Fitting a minibinder to a YdhG-like domain

The surface covered by this 70-residue helical minibinder was a patch of beta strands on a YdhG-like domain-containing protein from the Terrabacteria group. Helices and loops bordered the strands, presenting several arginines, lysines and tyrosines. Every structure and effect described here came from a computer prediction of the interface, and none was measured.

The target sequence: MPDLPAVHAELRRRLSVHEDAFLVSDNLTDANTAASHKVDEPSPDTYVLLGAPTDRYPDGQLFASVRIGKRYVSYHLMSVYMSPEEPTISPELTRRRQGKSCFNFTRVDDALFDELADLTDRGRDLYEAEGLLRR

The starting binder: SKEKEEIKKKIEEVFKKVDSIKFSEALSLLVKLAEKYVEIDGDSEEIKKFLYKNYPGYPQLVDMIVFLIN

This is the structural model for those sequences.
Amino acid sequence: MPDLPAVHAELRRRLSVHEDAFLVSDNLTDANTAASHKVDEPSPDTYVLLGAPTDRYPDGQLFASVRIGKRYVSYHLMSVYMSPEEPTISPELTRRRQGKSCFNFTRVDDALFDELADLTDRGRDLYEAEGLLRR
Amino acid sequence: SKEKEEIKKKIEEVFKKVDSIKFSEALSLLVKLAEKYVEIDGDSEEIKKFLYKNYPGYPQLVDMIVFLIN
Repeated sequence: MPDLPAVHAELRRRLSVHEDAFLVSDNLTDANTAASHKVDEPSPDTYVLLGAPTDRYPDGQLFASVRIGKRYVSYHLMSVYMSPEEPTISPELTRRRQGKSCFNFTRVDDALFDELADLTDRGRDLYEAEGLLRR
Repeated sequence: SKEKEEIKKKIEEVFKKVDSIKFSEALSLLVKLAEKYVEIDGDSEEIKKFLYKNYPGYPQLVDMIVFLIN
């Protein structure tokens, strides 16, 4: 049986190293991300890092988020849209990728999480280069 | 089912105007519709596949919808 809370806690812990440069939020309100009736309420199962405001996201452009879904813990990394090239990632991490910006997990995997953390570090560099950090 | 097909038609209608409305408005409408589809079907896989197949020109919007209904 998958232990989604343990997966979420570990991904959140790793992502939290970036809190010095982003706004932390624990809900997905319509102010910064998509709003639905279910994400308007605070949720301990959702962790969000928001960058600087943009025209498209006036309260802050999403950098990354970790969310407990029904089947997966999902990791959303917005910086993947900023690179002109596909990221260089392992076949194993690629198999967890959904669409372009989402990665789904059902168990803790330290090697994959380390790889995802490296991708996230590179994403932070892209946000910094574009003036999107929130200091 | 007939309810699921009506939801797909409403999704299509939102995408017809997607370039003329705010991203946050489009996302809110589409997530609400996708969530209703999931409630009827009991599973998110069919509507996720529908979105990826029919709207490859909107990868950021589709990825966000999928993230929110996973």

The binder's fourth helix lay across the strands, while its second and third helices reached the surrounding loops. Each variant was made from the current lead, initially the starting binder, and compared with it. All mutations were in the binder.

E45→K + L68→Q was predicted to be harmful. E45 had formed a salt bridge with target R71, and L68 had rested against target L28. The variant could not be placed with confidence, so charge repulsion and the loss of a hydrophobic contact were only possible explanations.

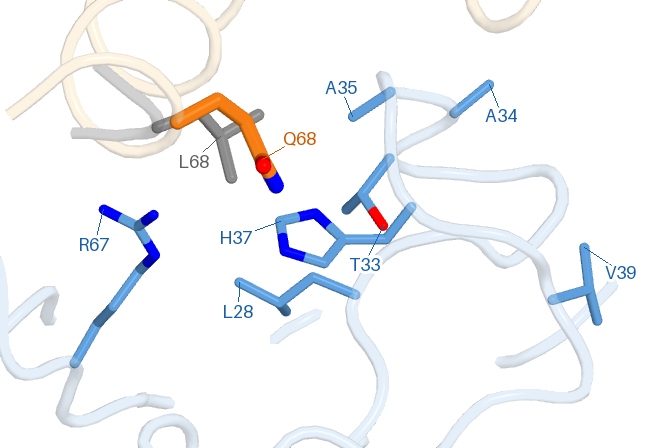
L68→Q near target L28 and R67, with the old side chain in gray, the new one in orange and target residues in blue. Dashes in these pictures mark polar contacts in a single prediction; the discussion ignores those that don't recur across predictions.

With F23→E, predicted binding was stronger. The phenylalanine, on the second helix, had leaned against target R56 and Y57, whereas glutamate formed a salt bridge with R56. That loop arginine apparently suited an opposite charge better than an aromatic ring. This variant became the current lead.

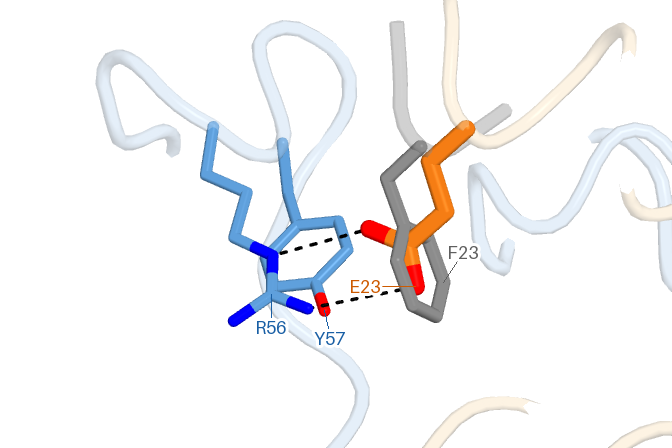
F23→E beside target R56 and Y57.

L68→V + N70→T made predicted binding much weaker. The shorter valine no longer reached target L28. At the binder's C terminus, threonine still touched target Y72 but lost asparagine's hydrogen bonds to target S74, Q98 and N104, along with a backbone bond to target K70. Either mutation could have accounted for the drop.

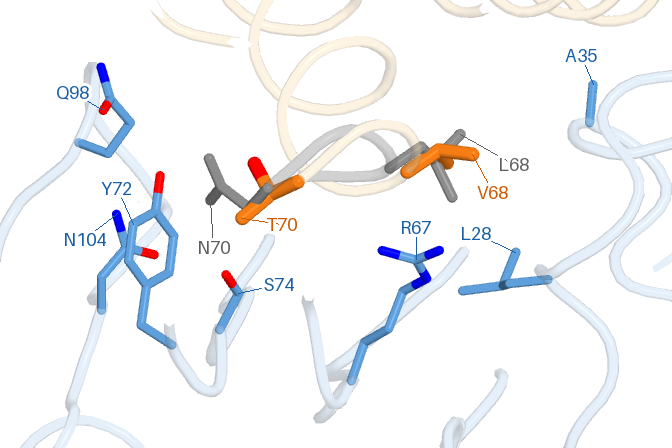
L68→V + N70→T with target L28, Y72, S74, Q98 and N104.

S28→N + L68→F was predicted to be very harmful. The asparagine only grazed the target loop around A35, while the phenylalanine touched target L28 and T33. Nearby, binder V66 lost target Q98, and binder F67 lost target S74 and C102, suggesting that the bulkier ring may have unseated its neighbors.

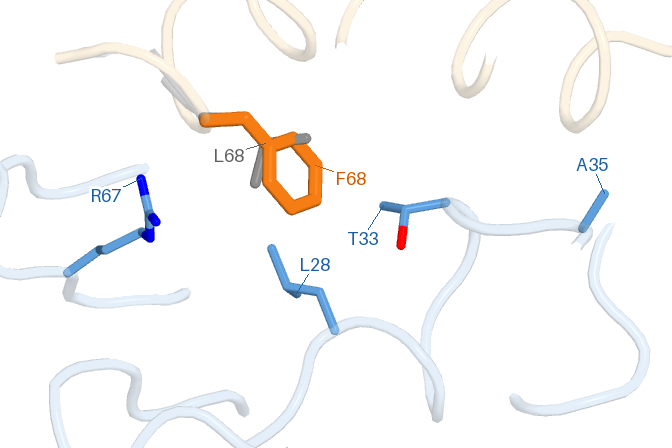
L68→F next to target L28 and T33.

For V66→A + F67→Q, predicted binding was weaker. Alanine kept little of valine's contact with target Q98. F67 had covered the strands at target S65, R67, S74, H76 and C102; glutamine hydrogen-bonded to S65 and H76 but gave up C102. Binder N70 also lost its bonds to target S74 and Q98. The new polar contacts seemed a poor trade for broad packing.

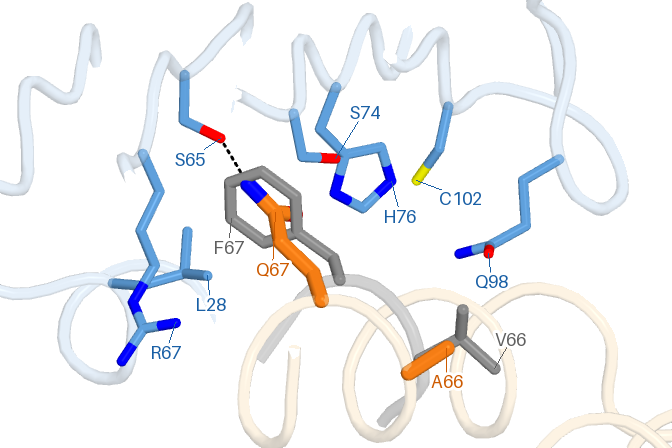
V66→A + F67→Q among target S65, H76, Q98 and C102.

L27→S + P59→L was predicted to be helpful, and both mutations were carried forward. Serine retained only a trace of leucine's contact with target T33. On the fourth helix, proline had just brushed target Y81, while its replacement lay against target K100. Lysine's long hydrocarbon stem can suit a leucine, though neither mutation was tested alone.

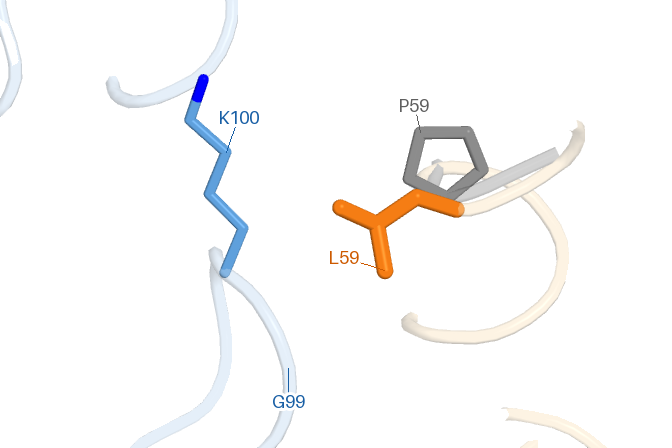
P59→L beside target G99 and K100.

After S27→D + D43→E, predicted binding was far weaker. S27 had lightly touched target T33, and D43, in a binder loop, had formed a salt bridge with target R71. Glutamate preserved that charge, but no reliable bound arrangement emerged, leaving the cause unresolved.

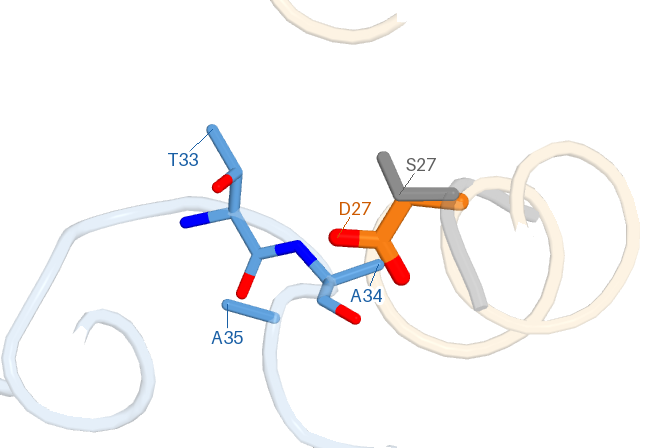
S27→D near target T33, A34 and A35, with the variant laid onto the earlier design's pose.

S28→D + E45→R + K48→G + D63→P was predicted to be severely harmful. S28 and K48 had made only glancing contacts, and E45 had hydrogen-bonded to target Y72. D63 had bonded to target Y81 and S101 and to the backbone of K100 and S101. The variant's placement was uncertain, but proline cannot reproduce those bonds, and both proline and glycine tend to destabilize helices.

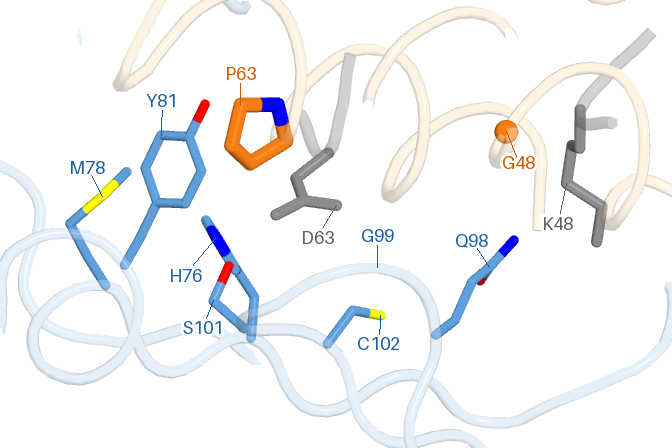
D63→P + K48→G with target Y81, Q98 and S101.

E23→N + K48→R left predicted binding much weaker. The salt bridge to target R56 became a hydrogen bond, while arginine, like lysine before it, only skimmed target Y72 and Q98. Other losses included binder D43's salt bridge to target R71 and binder N70's backbone bond to target K70. Removing the charge at position 23 may therefore have been only part of the cost.

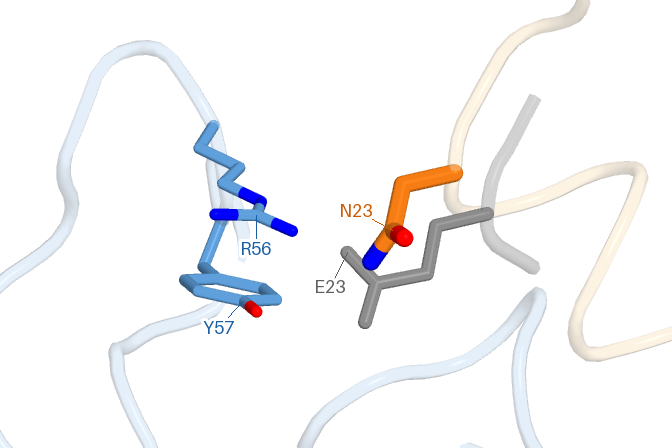
E23→N facing target R56 and Y57.

E23→D + K32→R was predicted to be harmless, making essentially no difference, and the current lead stayed. Aspartate preserved the salt bridge to target R56 and gained a hydrogen bond to target Y57, as binder Q60 lost its own. Position 32 had no consistent contact either way. Target R56 appeared to accept either acid.

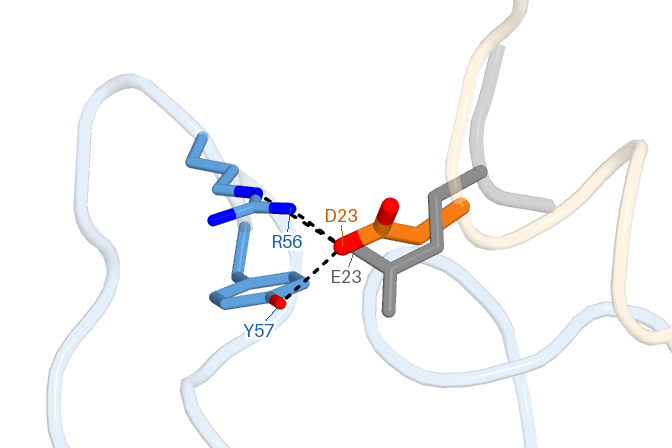
E23→D alongside target R56 and Y57.

With L59→Q + Q60→N, predicted binding weakened. Both new residues made backbone hydrogen bonds to target Y81, and glutamine still lay against target K100. However, the shorter N60 lost target M78, and binder D63 no longer nestled against Y81. The lost packing may have outweighed the added bonds.

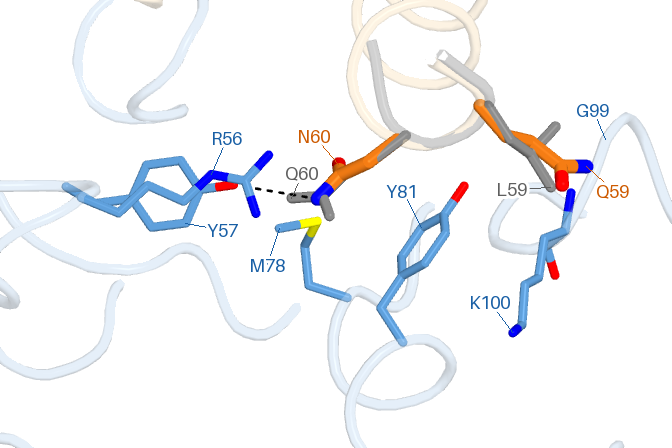
L59→Q + Q60→N around target Y57, M78, Y81 and K100.

E35→R + K48→I gave stronger predicted binding and became the current lead. E35 had lacked a regular partner in the previous lead, but arginine reached from the second helix to form a salt bridge with target D40 and a hydrogen bond to the backbone of target V39. I48 made only faint contacts. The arginine offered the more visible explanation, despite lying near the positive target R67, but its effect was not isolated.

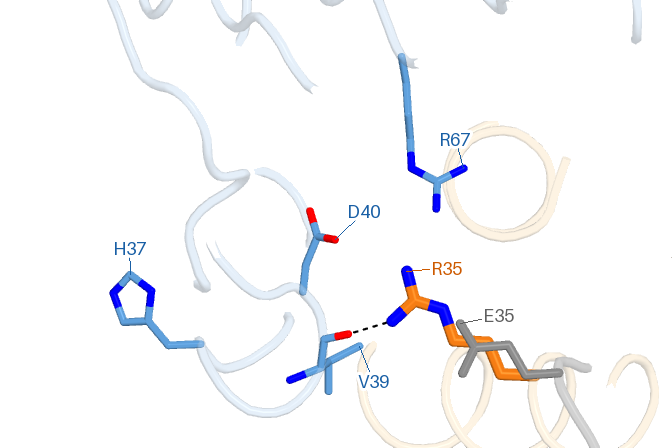
E35→R with target V39, D40 and R67.

On its own, E23→M was predicted to be harmful. Methionine merely brushed target R56 where glutamate had formed a salt bridge, and binder N70 lost contact with target Y72. This supported the idea that position 23 contributed through its negative charge.

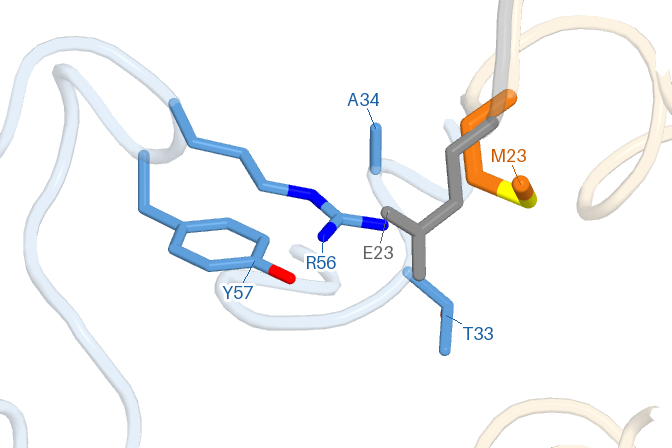
E23→M near target R56 and Y57.

E23→K + Q60→M weakened predicted binding. Lysine, carrying the same charge as target R56, found no lasting partner. Methionine touched target M78 and Y81 but gave up glutamine's hydrogen bond to target Y57. Given the E23→M result, the missing salt bridge could have been enough to explain the decline.

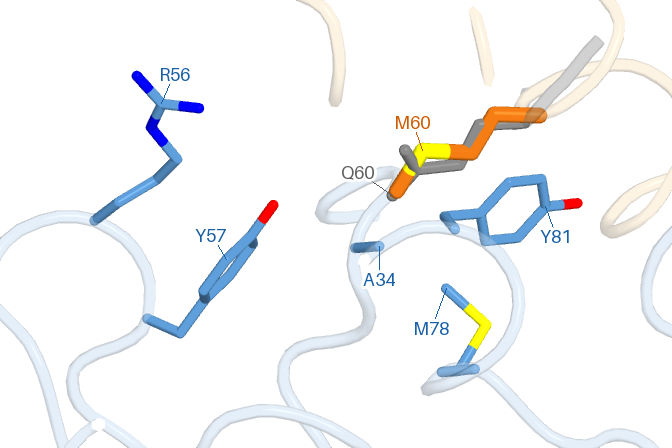
Q60→M among target Y57, M78 and Y81.

S27→F + Q60→I + M64→L + V66→S was predicted to be helpful, and all four entered the current lead. Phenylalanine lay against target T33 in place of serine's hydrogen bond to its backbone. Isoleucine kept target Y81 but lost the bond to Y57, leucine kept target H76 but lost T33, and serine scarcely reached target Q98. These local changes did not readily explain the gain. Elsewhere, binder E45 gained a salt bridge to target R71 and binder F67 reached target V66, so the binder may have settled better as a whole.

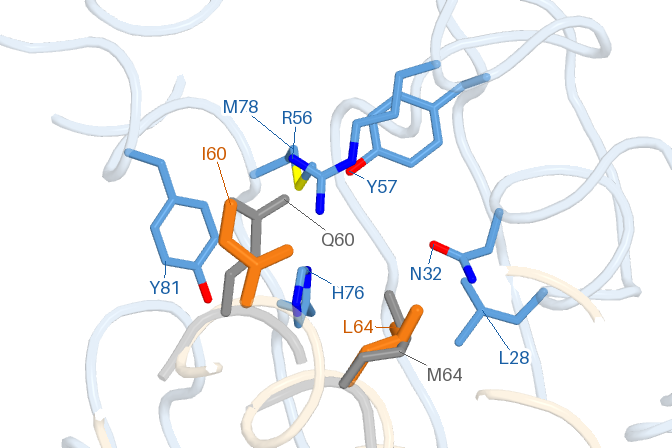
Q60→I + M64→L with target Y57, H76 and Y81.

For K22→P + E23→P + L64→F + N70→Q, predicted binding came out weaker. Neither proline engaged the target, so the bridge to target R56 disappeared. Glutamine kept the hydrogen bond to target S74 but lost those to K70, Q98 and N104. Phenylalanine spread across target L62, H76 and M78, apparently without making up for those losses.

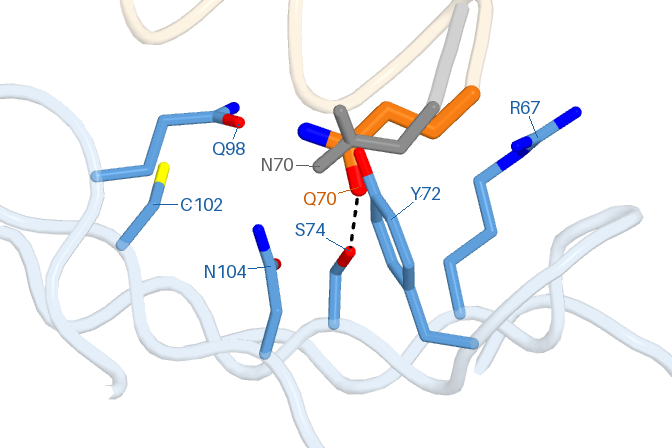
N70→Q among target Y72, S74, Q98 and N104.

D63→A + L64→I was predicted to be very harmful. Alanine removed the carboxylate that had bonded to target Y81 and the K100–S101 loop, while isoleucine put a beta-branched side chain where leucine had met target H76. No dependable complex emerged. Losing the aspartate seemed the likelier cause, since D63→P had accompanied a similar result, although both came with other mutations.

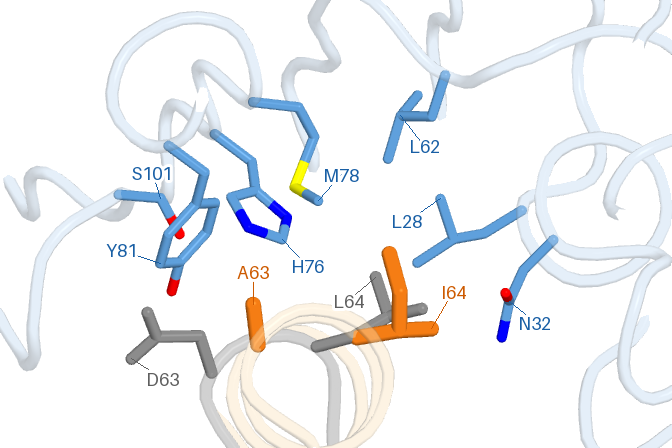
D63→A + L64→I near target H76, Y81 and S101.

I48→M made predicted binding weaker. From the third helix, both side chains only grazed target Q98, so their own contacts did not explain the difference. Binder F67 lost contact with target C102, which hinted at an indirect effect.

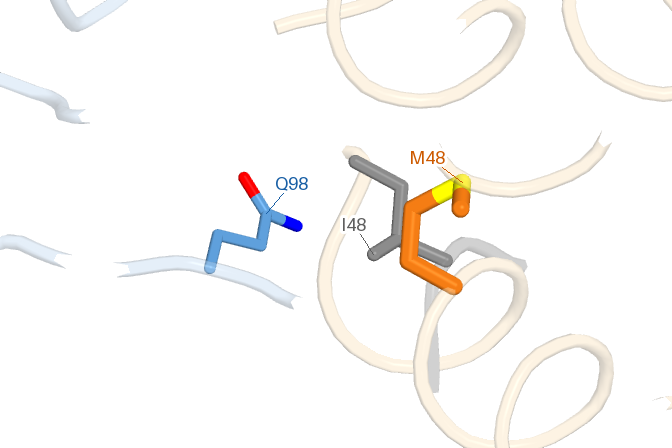
I48→M beside target Q98.

The best design overall carried F23→E + L27→F + E35→R + K48→I + P59→L + Q60→I + M64→L + V66→S. Its predicted binding was far stronger than the starting binder's, and its interface was modelled with confidence.

Its sequence: SKEKEEIKKKIEEVFKKVDSIKESEAFSLLVKLARKYVEIDGDSEEIIKFLYKNYPGYLILVDLISFLIN

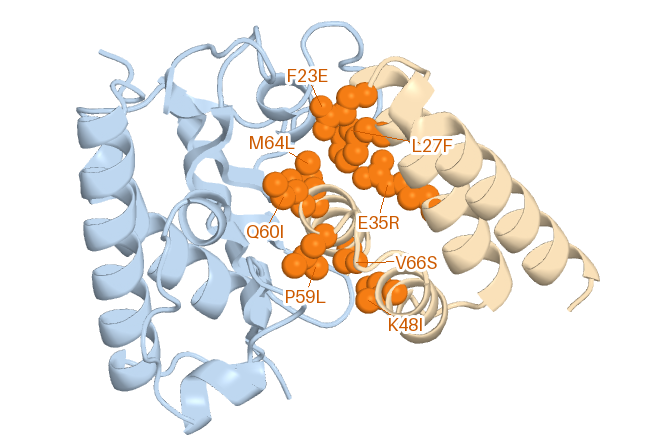
The whole final complex, with the target in pale blue, the binder in pale orange and side chains that differ from the start as orange spheres.

Against this target, the predictions favored a core built on the binder's fourth helix and tail: aspartate at 63 bonding to target Y81 and the K100–S101 loop, phenylalanine at 67 covering the strands, leucine at 68 against target L28, and asparagine at 70 bonding to target S74, Q98 and N104. Hydrophobic side chains at binder positions 27, 48, 59, 60 and 64 were favored too, though all arrived in combinations. Around the rim, the favored design matched charges, with an acid at 23 for target R56, acids at 43 and 45 for target R71, and arginine at 35 for target D40. The predictions argued against removing the negative charge at 23, and every variant that replaced binder D63, F67, L68 or N70 was predicted to bind more weakly.